The binder covers a largely helical surface of RNA polymerase sigma factor RpoE from Myxococcota, where leucines and phenylalanines lie among charged and polar side chains.

Target sequence: MKQAARELLLPRSLTDADLVAAIGTGDLSGLGVLFDRHGSDVRRLLLRLGAGQVDVDDLVQQTFLDLLRSAHRFRQGAPVRPWLFGLAAMVRRRHRRALRRMIDHLRVWALEQDDSHAPPPSEAVERSAFARRAQRALEGLSAKKREAFVLVVLEGLSGEEAAAALDIPVMTVWTRLHYARAELRDALASENA

Starting design, an 87-residue minibinder: MTWREIKREYDRVAARARRRLRRVLRRRDRDPEETAVGVFQIWLSIRRFRRELDRRMIAAGVPEEVRERAQLEIAKFRFRIFRAYRR

Structure prediction before any mutation:
Amino acid sequence: MKQAARELLLPRSLTDADLVAAIGTGDLSGLGVLFDRHGSDVRRLLLRLGAGQVDVDDLVQQTFLDLLRSAHRFRQGAPVRPWLFGLAAMVRRRHRRALRRMIDHLRVWALEQDDSHAPPPSEAVERSAFARRAQRALEGLSAKKREAFVLVVLEGLSGEEAAAALDIPVMTVWTRLHYARAELRDALASENA
Amino acid sequence: MTWREIKREYDRVAARARRRLRRVLRRRDRDPEETAVGVFQIWLSIRRFRRELDRRMIAAGVPEEVRERAQLEIAKFRFRIFRAYRR
């Protein structure tokens, strides 16, 4: 009883970097700890990047599968949270491209038929009037501008951390962020709606 | 939902998870990366079941010490899932 409880607690005392290193050498117990520590943050990030409620939990799972596949390549000393957010952003991009291709195929198929062709629109996330305006304004940004804004402004990464997460030059992060801020400012200031 | 129904469901889920785990582990030497993916997917399925089971036990009025014991047993099983990959 006490021995079993102690075994369950030992991985929980390790740093994120130690857990990733252990995963890279074949000790998967750290994966569960990382999932429990960061799963909700990854979920929030994916939703802020535009993932639908129906898809988001699968994308969280895919993010941690990508962590498992990438752990052996993790650079020692790099912060884990920005790296993990980079994995999530890549999972989101792959999913968005795959979904776009599927919708395009359905559109072509439907045009060859006499029946209705478009699937219903996705449900919007709704919590309060301001939250709806903010989410709509984020959805109005291009995917690239949204990524930069979400990582730096909402999730608190430095420009360099966001650049590493997105695999782009830091100057590109600042350029995207500049235009993202301007567009959001305009969208949130335009009449009270 | 009765306690007996909840326990029977857990026993079936655990048995199925052990069968899946045996199948996944047979490929470990040939494809260790794919095996690790399969192990993690089994771990996630048990995590989802644990959370749903806890909600149902609370709704059914199962006493707290019984719920805690069940959660500890499931936590030990989930930990052993990961340990099984390592040999």
């Amino acid at each position: 009883m006490k021995q079993a409880a102690r075994e369950l607690l030992l991985p929980r005392s390790l740093t994120d970097a130690d857990l990733v290193a252990a995963i890279g050498t074949g000790d998967l117990s750290g994966l569960g700890v990382l999932f429990d520590r960061h799963g909700s943050d990854v979920r929030r990030l994916l939703l802020r990047l535009g993932a639908g409620q129906v898809d988001v939990d699968d994308l969280v799972q895919q993010t941690f599968l990508d962590l498992l596949r990438s752990a052996h390549r993790f650079r020692q000393g790099a912060p884990v949270r920005p790296w993990l957010f980079g994995l999530a952003a890549m999972v989101r991009r792959r999913h968005r491209r795959a979904l776009r291709r599927m919708i395009d195929h359905l559109r072509v198929w439907a045009l060859e038929q006499d029946d209705s062709h478009a699937p219903p629109p996705s449900e919007a996330v709704e919590r309060s009037a301001f939250a709806r305006r903010a989410q709509r304004a984020l959805e109005g940004l291009s995917a690239k501008k949204r990524e930069a804004f979400v990582l730096v402004v909402l999730e608190g990464l430095s420009g360099e951390e966001a650049a590493a997460a997105l695999d782009i030059p830091v100057m590109t992060v600042w350029t995207r962020l500049h235009y993202a801020r301007a567009e959001l400012r305009d969208a949130l200031a335009s009449e009270n709606a | 939902m009765t306690w007996r129904e909840i326990k029977r469901e857990y026993d079936r889920v655990a048995a199925r998870a052990r069968r899946r785990l045996r199948r996944v582990l047979r490929r470990r030497d040939r494809d260790p990366e794919e095996t690790a993916v399969g192990v993690f997917q089994i771990w996630l399925s048990i995590r989802r079941f644990r959370r749903e089971l806890d909600r149902r036990m609370i709704a059914a009025g199962v006493p707290e010490e019984v719920r805690e014991r069940a959660q500890l047993e499931i936590a030990k099983f989930r930990f052993r899932i990961f340990r099984a990959y390592r040999r």

Every structure and binding outcome here comes from computation, with no experiment behind it. Each variant is built on and compared with the reference, the best design so far, and its substitutions carry forward only if it ranks better. All substitutions are in the binder.

Problem. How does W43Y, in helix 2, compare with the starting design?

Solution. It ranks far worse. Binder W43 rests against target G32 and F35, whereas the tyrosine variant cannot be placed reliably. Glycine has no side chain, so the broad tryptophan ring may cover a hollow that tyrosine fills poorly.

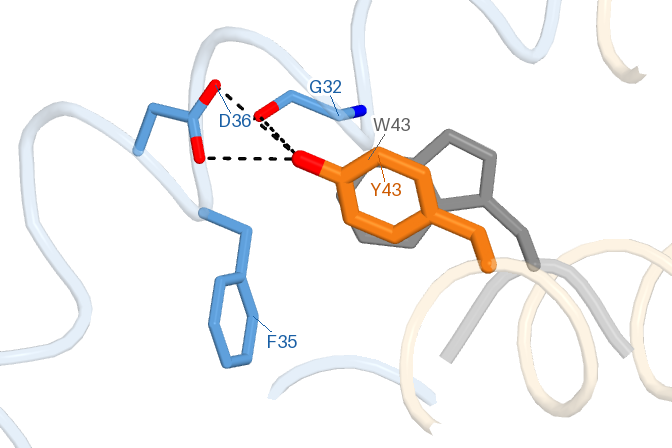
W43Y beside target G32, F35 and D36, with the old side chain gray, the new one orange and target residues blue. These views use one predicted model apiece and draw its polar contacts as dashes; the text counts only contacts that most of the models share.

Problem. What follows from F79R/F82H, in helix 3?

Solution. The ranking is far worse. Binder F79 meets target E7 and L8, and binder F82 covers target L28, S29 and G32. With both replaced, no dependable complex emerges. Polar side chains may suit these leucines poorly, though neither substitution is isolated.

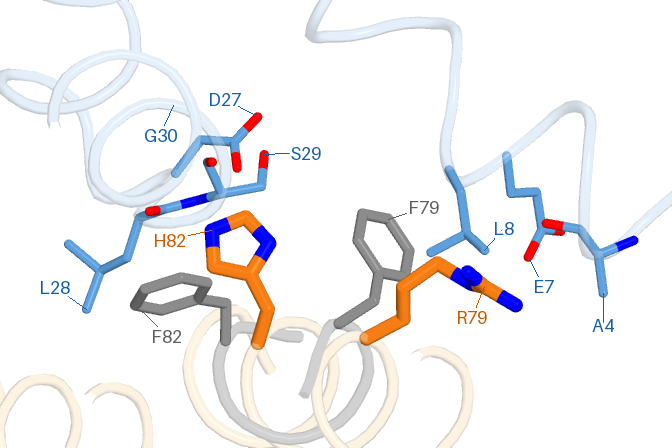
F79R/F82H overlaid on the reference pose, near target E7, L8, L28 and S29.

Problem. Where does R18E/V37A, spanning helices 1 and 2, rank?

Solution. It ranks worse. Binder position 18 has no consistent target contact with either charge, and position 37 touches target L65 before and after. Alanine may bury less of that leucine, but the charge reversal could also contribute.

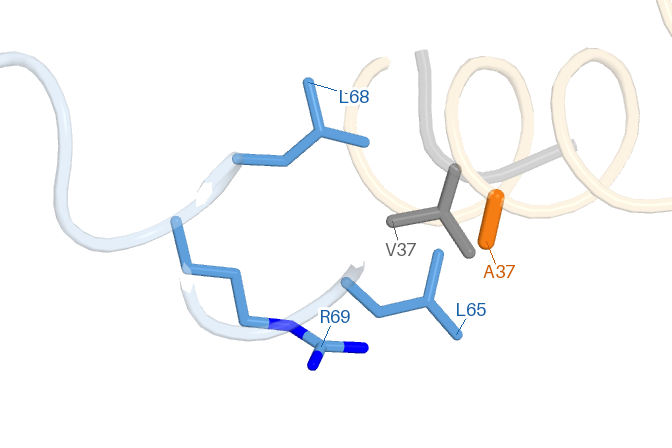
V37A with target L65, L68 and R69.

Problem. How does F82L/R87D, near the binder's C-terminus, fare?

Solution. This variant ranks better and becomes the reference. Binder L82 keeps target L28 and S29 while giving up G32, and the terminal residue makes no lasting contact in either form. Leucine may fit more comfortably, or the altered charge may help; the pair cannot separate these explanations.

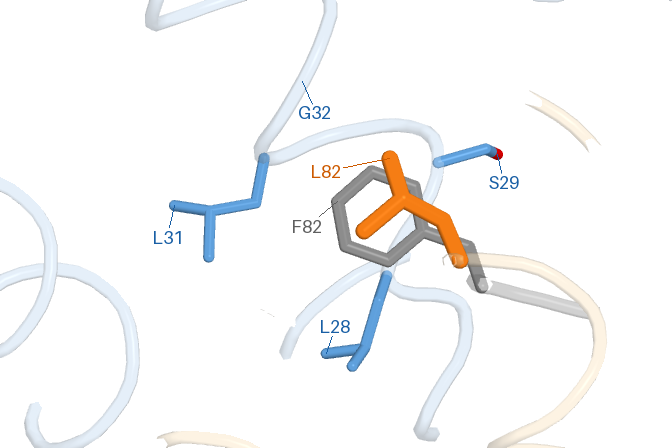
F82L among target L28, S29, L31 and G32.

Problem. What is the effect of A36S/L82M, in helices 2 and 3?

Solution. The pair ranks far worse. Binder A36 sits against target L28 and L68, and binder L82 shares that L28 contact. The variant's placement is uncertain. A hydroxyl between leucines could be costly, as could the more flexible methionine.

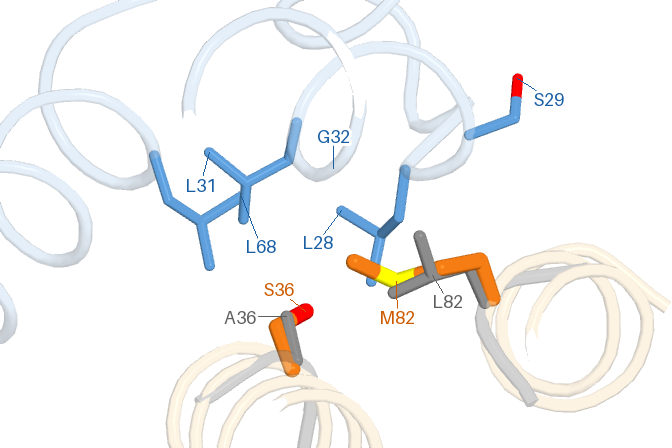
A36S/L82M near target L28, S29 and L68.

Problem. How does helix 3 respond to F79P/L82Y?

Solution. The design ranks far worse. The original residues touch target E7, L8, L28 and S29, but the variant has no trustworthy binding geometry. Proline lacks the backbone hydrogen bond donor a helix uses, and tyrosine adds bulk, so either might be responsible.

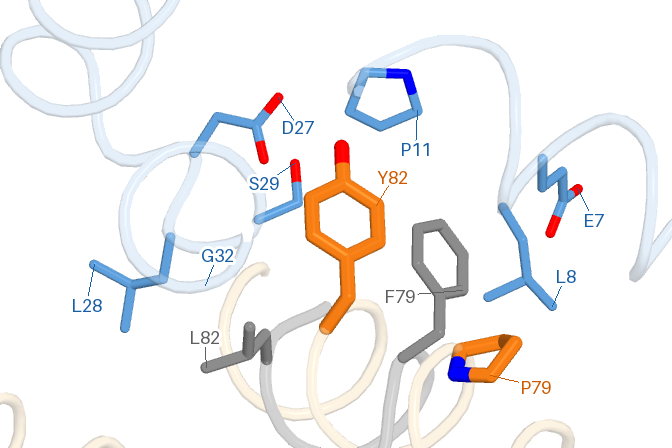
F79P/L82Y overlaid on the reference pose, with target E7, L8, L28 and S29.

Problem. What happens with V37Y/Y85Q, in helices 2 and 3?

Solution. It ranks far worse, with no reliable placement. In the reference, binder V37 meets target L65, and binder Y85 lies over target G26 and L28. Crowding at the first site or loss of the ring at the second could explain this.

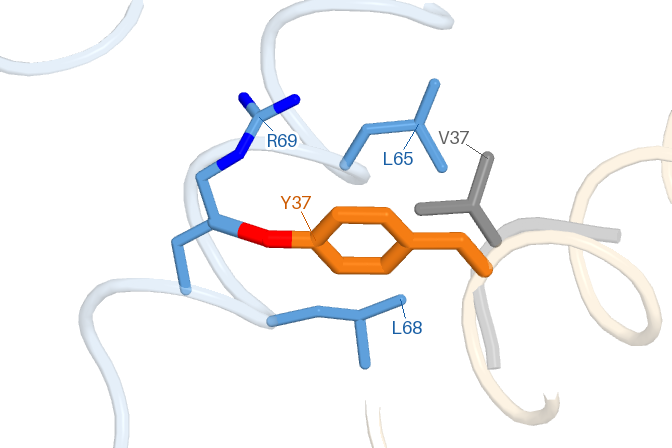
V37Y beside target L65, L68 and R69.

Problem. Where does E33H/L44H, within helix 2, leave the design?

Solution. Its rank is far worse. Binder E33 forms a salt bridge with target R69, while binder L44 nestles against target F35 and Q61. The variant's contacts cannot be assigned. Histidine supplies neither the negative charge nor the aliphatic surface, and either loss may matter.

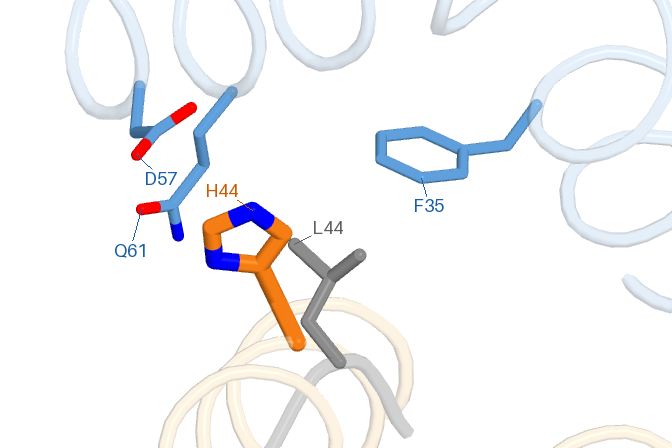
L44H with target F35, D57 and Q61.

Problem. What does V37I do in helix 2?

Solution. Isoleucine ranks worse. Both residues touch target L65, and binder F79 even gains target S29, so the contacts do not explain the decline. Together with the alanine and tyrosine variants, this suggests that valine's size suits the site.

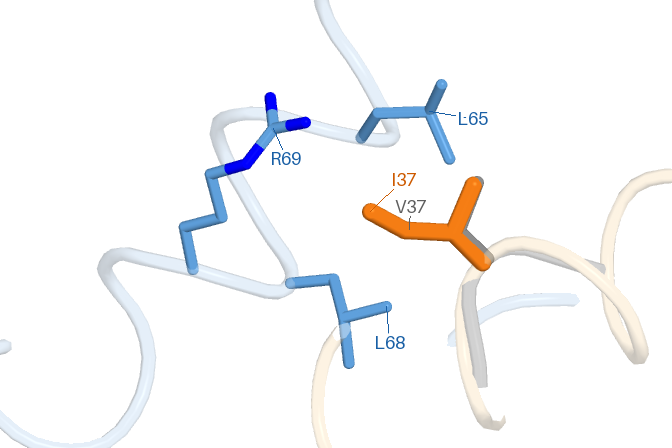
V37I near target L65, L68 and R69.

Problem. How does F79Q alone, in helix 3, compare?

Solution. It ranks about the same, so the reference keeps F79. Glutamine retains the contact with target L8 and loses E7. An aromatic ring appears dispensable here, and polarity alone at this position is unlikely to explain the F79R/F82H result.

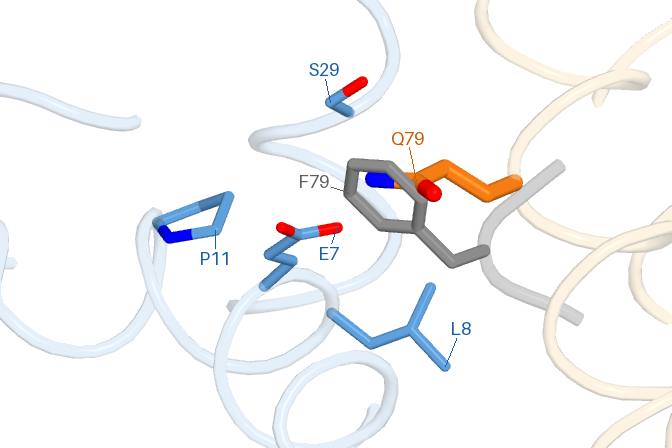
F79Q with target E7, L8, P11 and S29.

Problem. What comes of W43D/K76E, in helices 2 and 3?

Solution. This combination ranks far worse and yields no credible arrangement. Aspartate removes the ring covering target G32 and F35 and could repel nearby D36. That fits the W43Y result, although reversing the charge of binder K76, near target A4 and L8, may contribute.

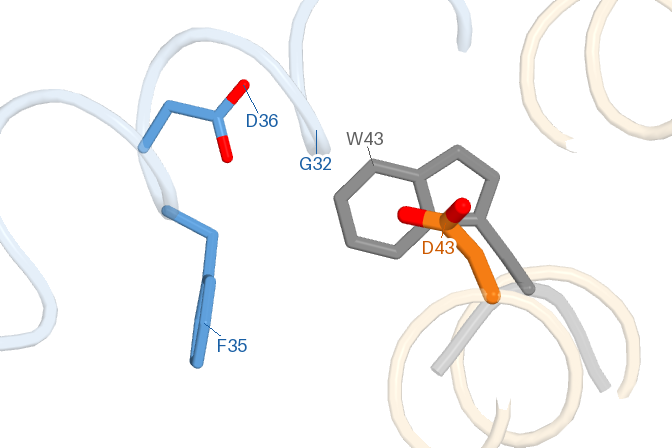
W43D beside target G32, F35 and D36.

Problem. How does L82Y fare by itself?

Solution. It ranks far worse. Leucine's contacts with target L28 and S29 give way to an uncertain placement, so tyrosine is damaging even without the proline. Since phenylalanine is accommodated in the starting design, the added hydroxyl may be the difficulty.

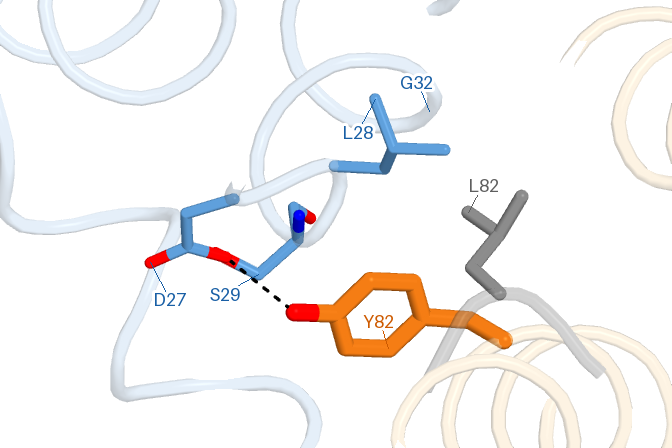
L82Y among target D27, L28, S29 and G32.

Problem. Where does F40L/A75S, in helices 2 and 3, rank?

Solution. Far worse than the reference. Binder F40 reaches target L31, F35, F64 and L65, whereas binder A75 only grazes target L8. The variant cannot be positioned with confidence. Underfilling that hydrophobic patch seems the likelier cause, but F40L is not tested alone.

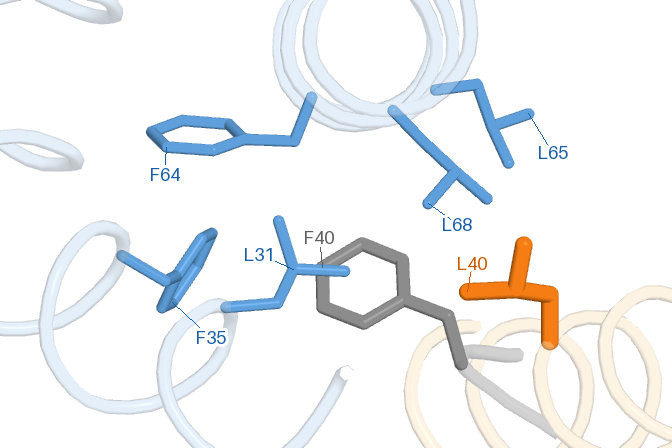
F40L with target L31, F35, F64, L65 and L68.

Problem. What is the result of R47N, in helix 2?

Solution. It ranks better, and N47 joins the reference. Arginine lies against target F35 and forms a salt bridge with D36; asparagine merely brushes both. Binder R78 now pairs with target D36, and binder F79 gains target S29. Meanwhile, binder E33 loses target R69, and binder F40 loses target F35. The shorter side chain may let the interface settle more favorably, with another arginine supplying the charge.

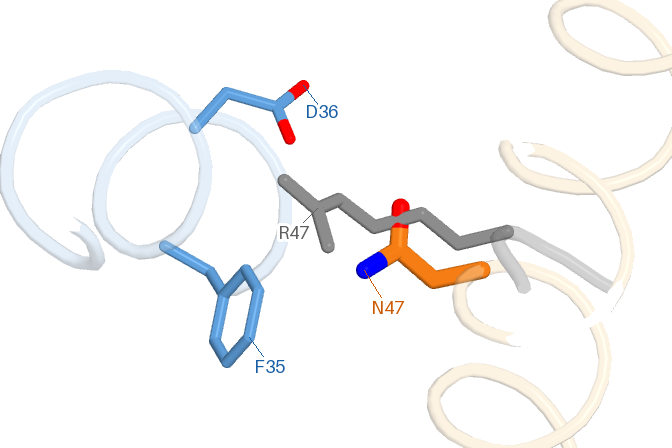
R47N beside target F35 and D36.

Problem. How does K76V/F79Q, in helix 3, compare?

Solution. The variant ranks better, and both substitutions carry forward. Binder K76 only skims target L8, whereas V76 sits against target A4. Binder Q79 keeps target S29 but releases E7 and L8. Binder A75 and V37 gain contacts with target L8 and R69, respectively. The earlier neutrality of F79Q points toward valine's compact nonpolar side chain, but the reference has since changed, so the credit remains uncertain.

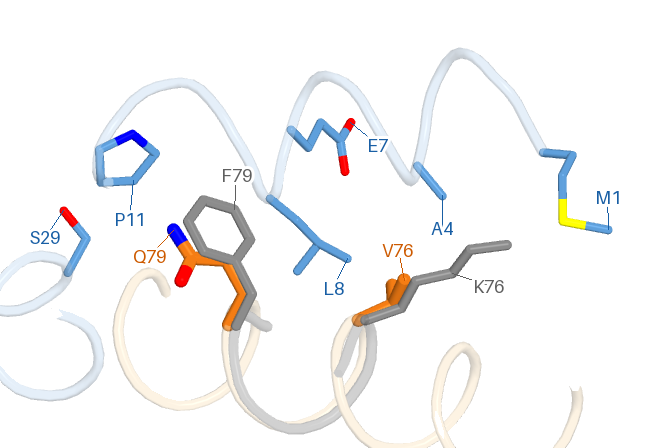
K76V/F79Q near target A4, E7, L8 and S29.

Problem. What follows from L82A/R86V, in helix 3?

Solution. The ranking is far worse. Binder A82 keeps target S29 but no longer reaches L28. Binder V86 cannot form arginine's salt bridge with target D27, and only lightly touches G26, D27 and L28. Binder A36 also loses target L68. Reduced packing and lost charge pairing may both contribute.

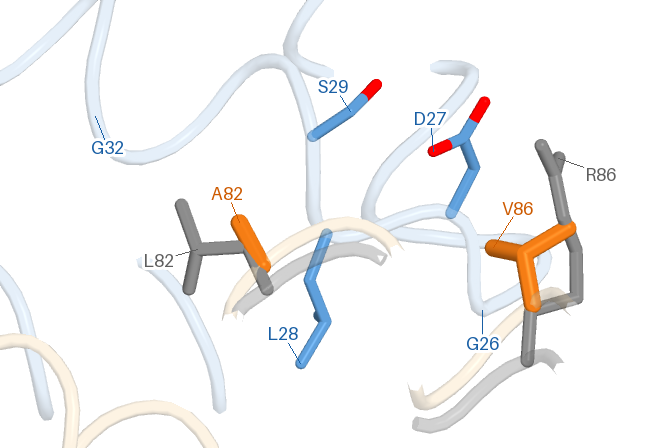
L82A/R86V with target G26, D27, L28 and S29.

The best design carries R47N/K76V/F79Q/F82L/R87D and ranks far better than the start, with a confidently predicted interface.

Final sequence: MTWREIKREYDRVAARARRRLRRVLRRRDRDPEETAVGVFQIWLSINRFRRELDRRMIAAGVPEEVRERAQLEIAVFRQRILRAYRD

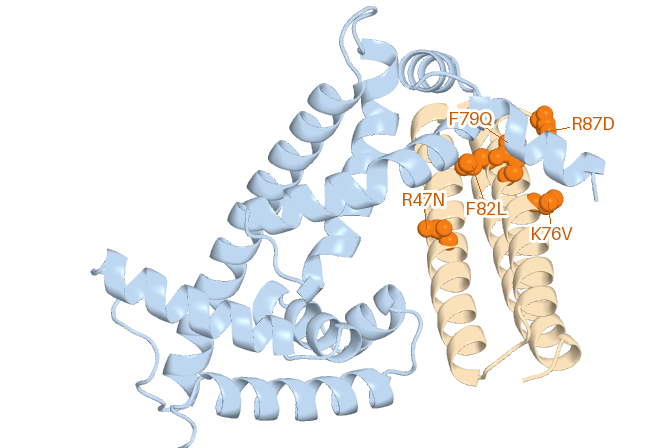
The final complex, with the target pale blue, the binder pale orange and side chains that differ from the start as orange spheres.

Against this target, the predictions favor a hydrophobic face on binder helix 2: broad W43 over target G32 and F35, aromatic F40 against target L31, F64 and L65, and compact valine at position 37. Small A36 and aliphatic V39 and L44 complete that face. The evidence for binder A36, F40 and L44 comes from paired substitutions, and V39 is untested.

On helix 3, they favor binder L82 and Y85 around target L28, V76 beside target A4, and R86 and R78 paired with target D27 and D36, although R78 also lies near the like charge of target R12. Binder position 79 accepts glutamine, and position 47 does better with asparagine than arginine, so an individual salt bridge need not be preserved. The predictions argue against shrinking the helix 2 aromatics, resizing position 37, putting tyrosine at position 82 and, less directly, adding proline to helix 3 or polar groups to the hydrophobic face.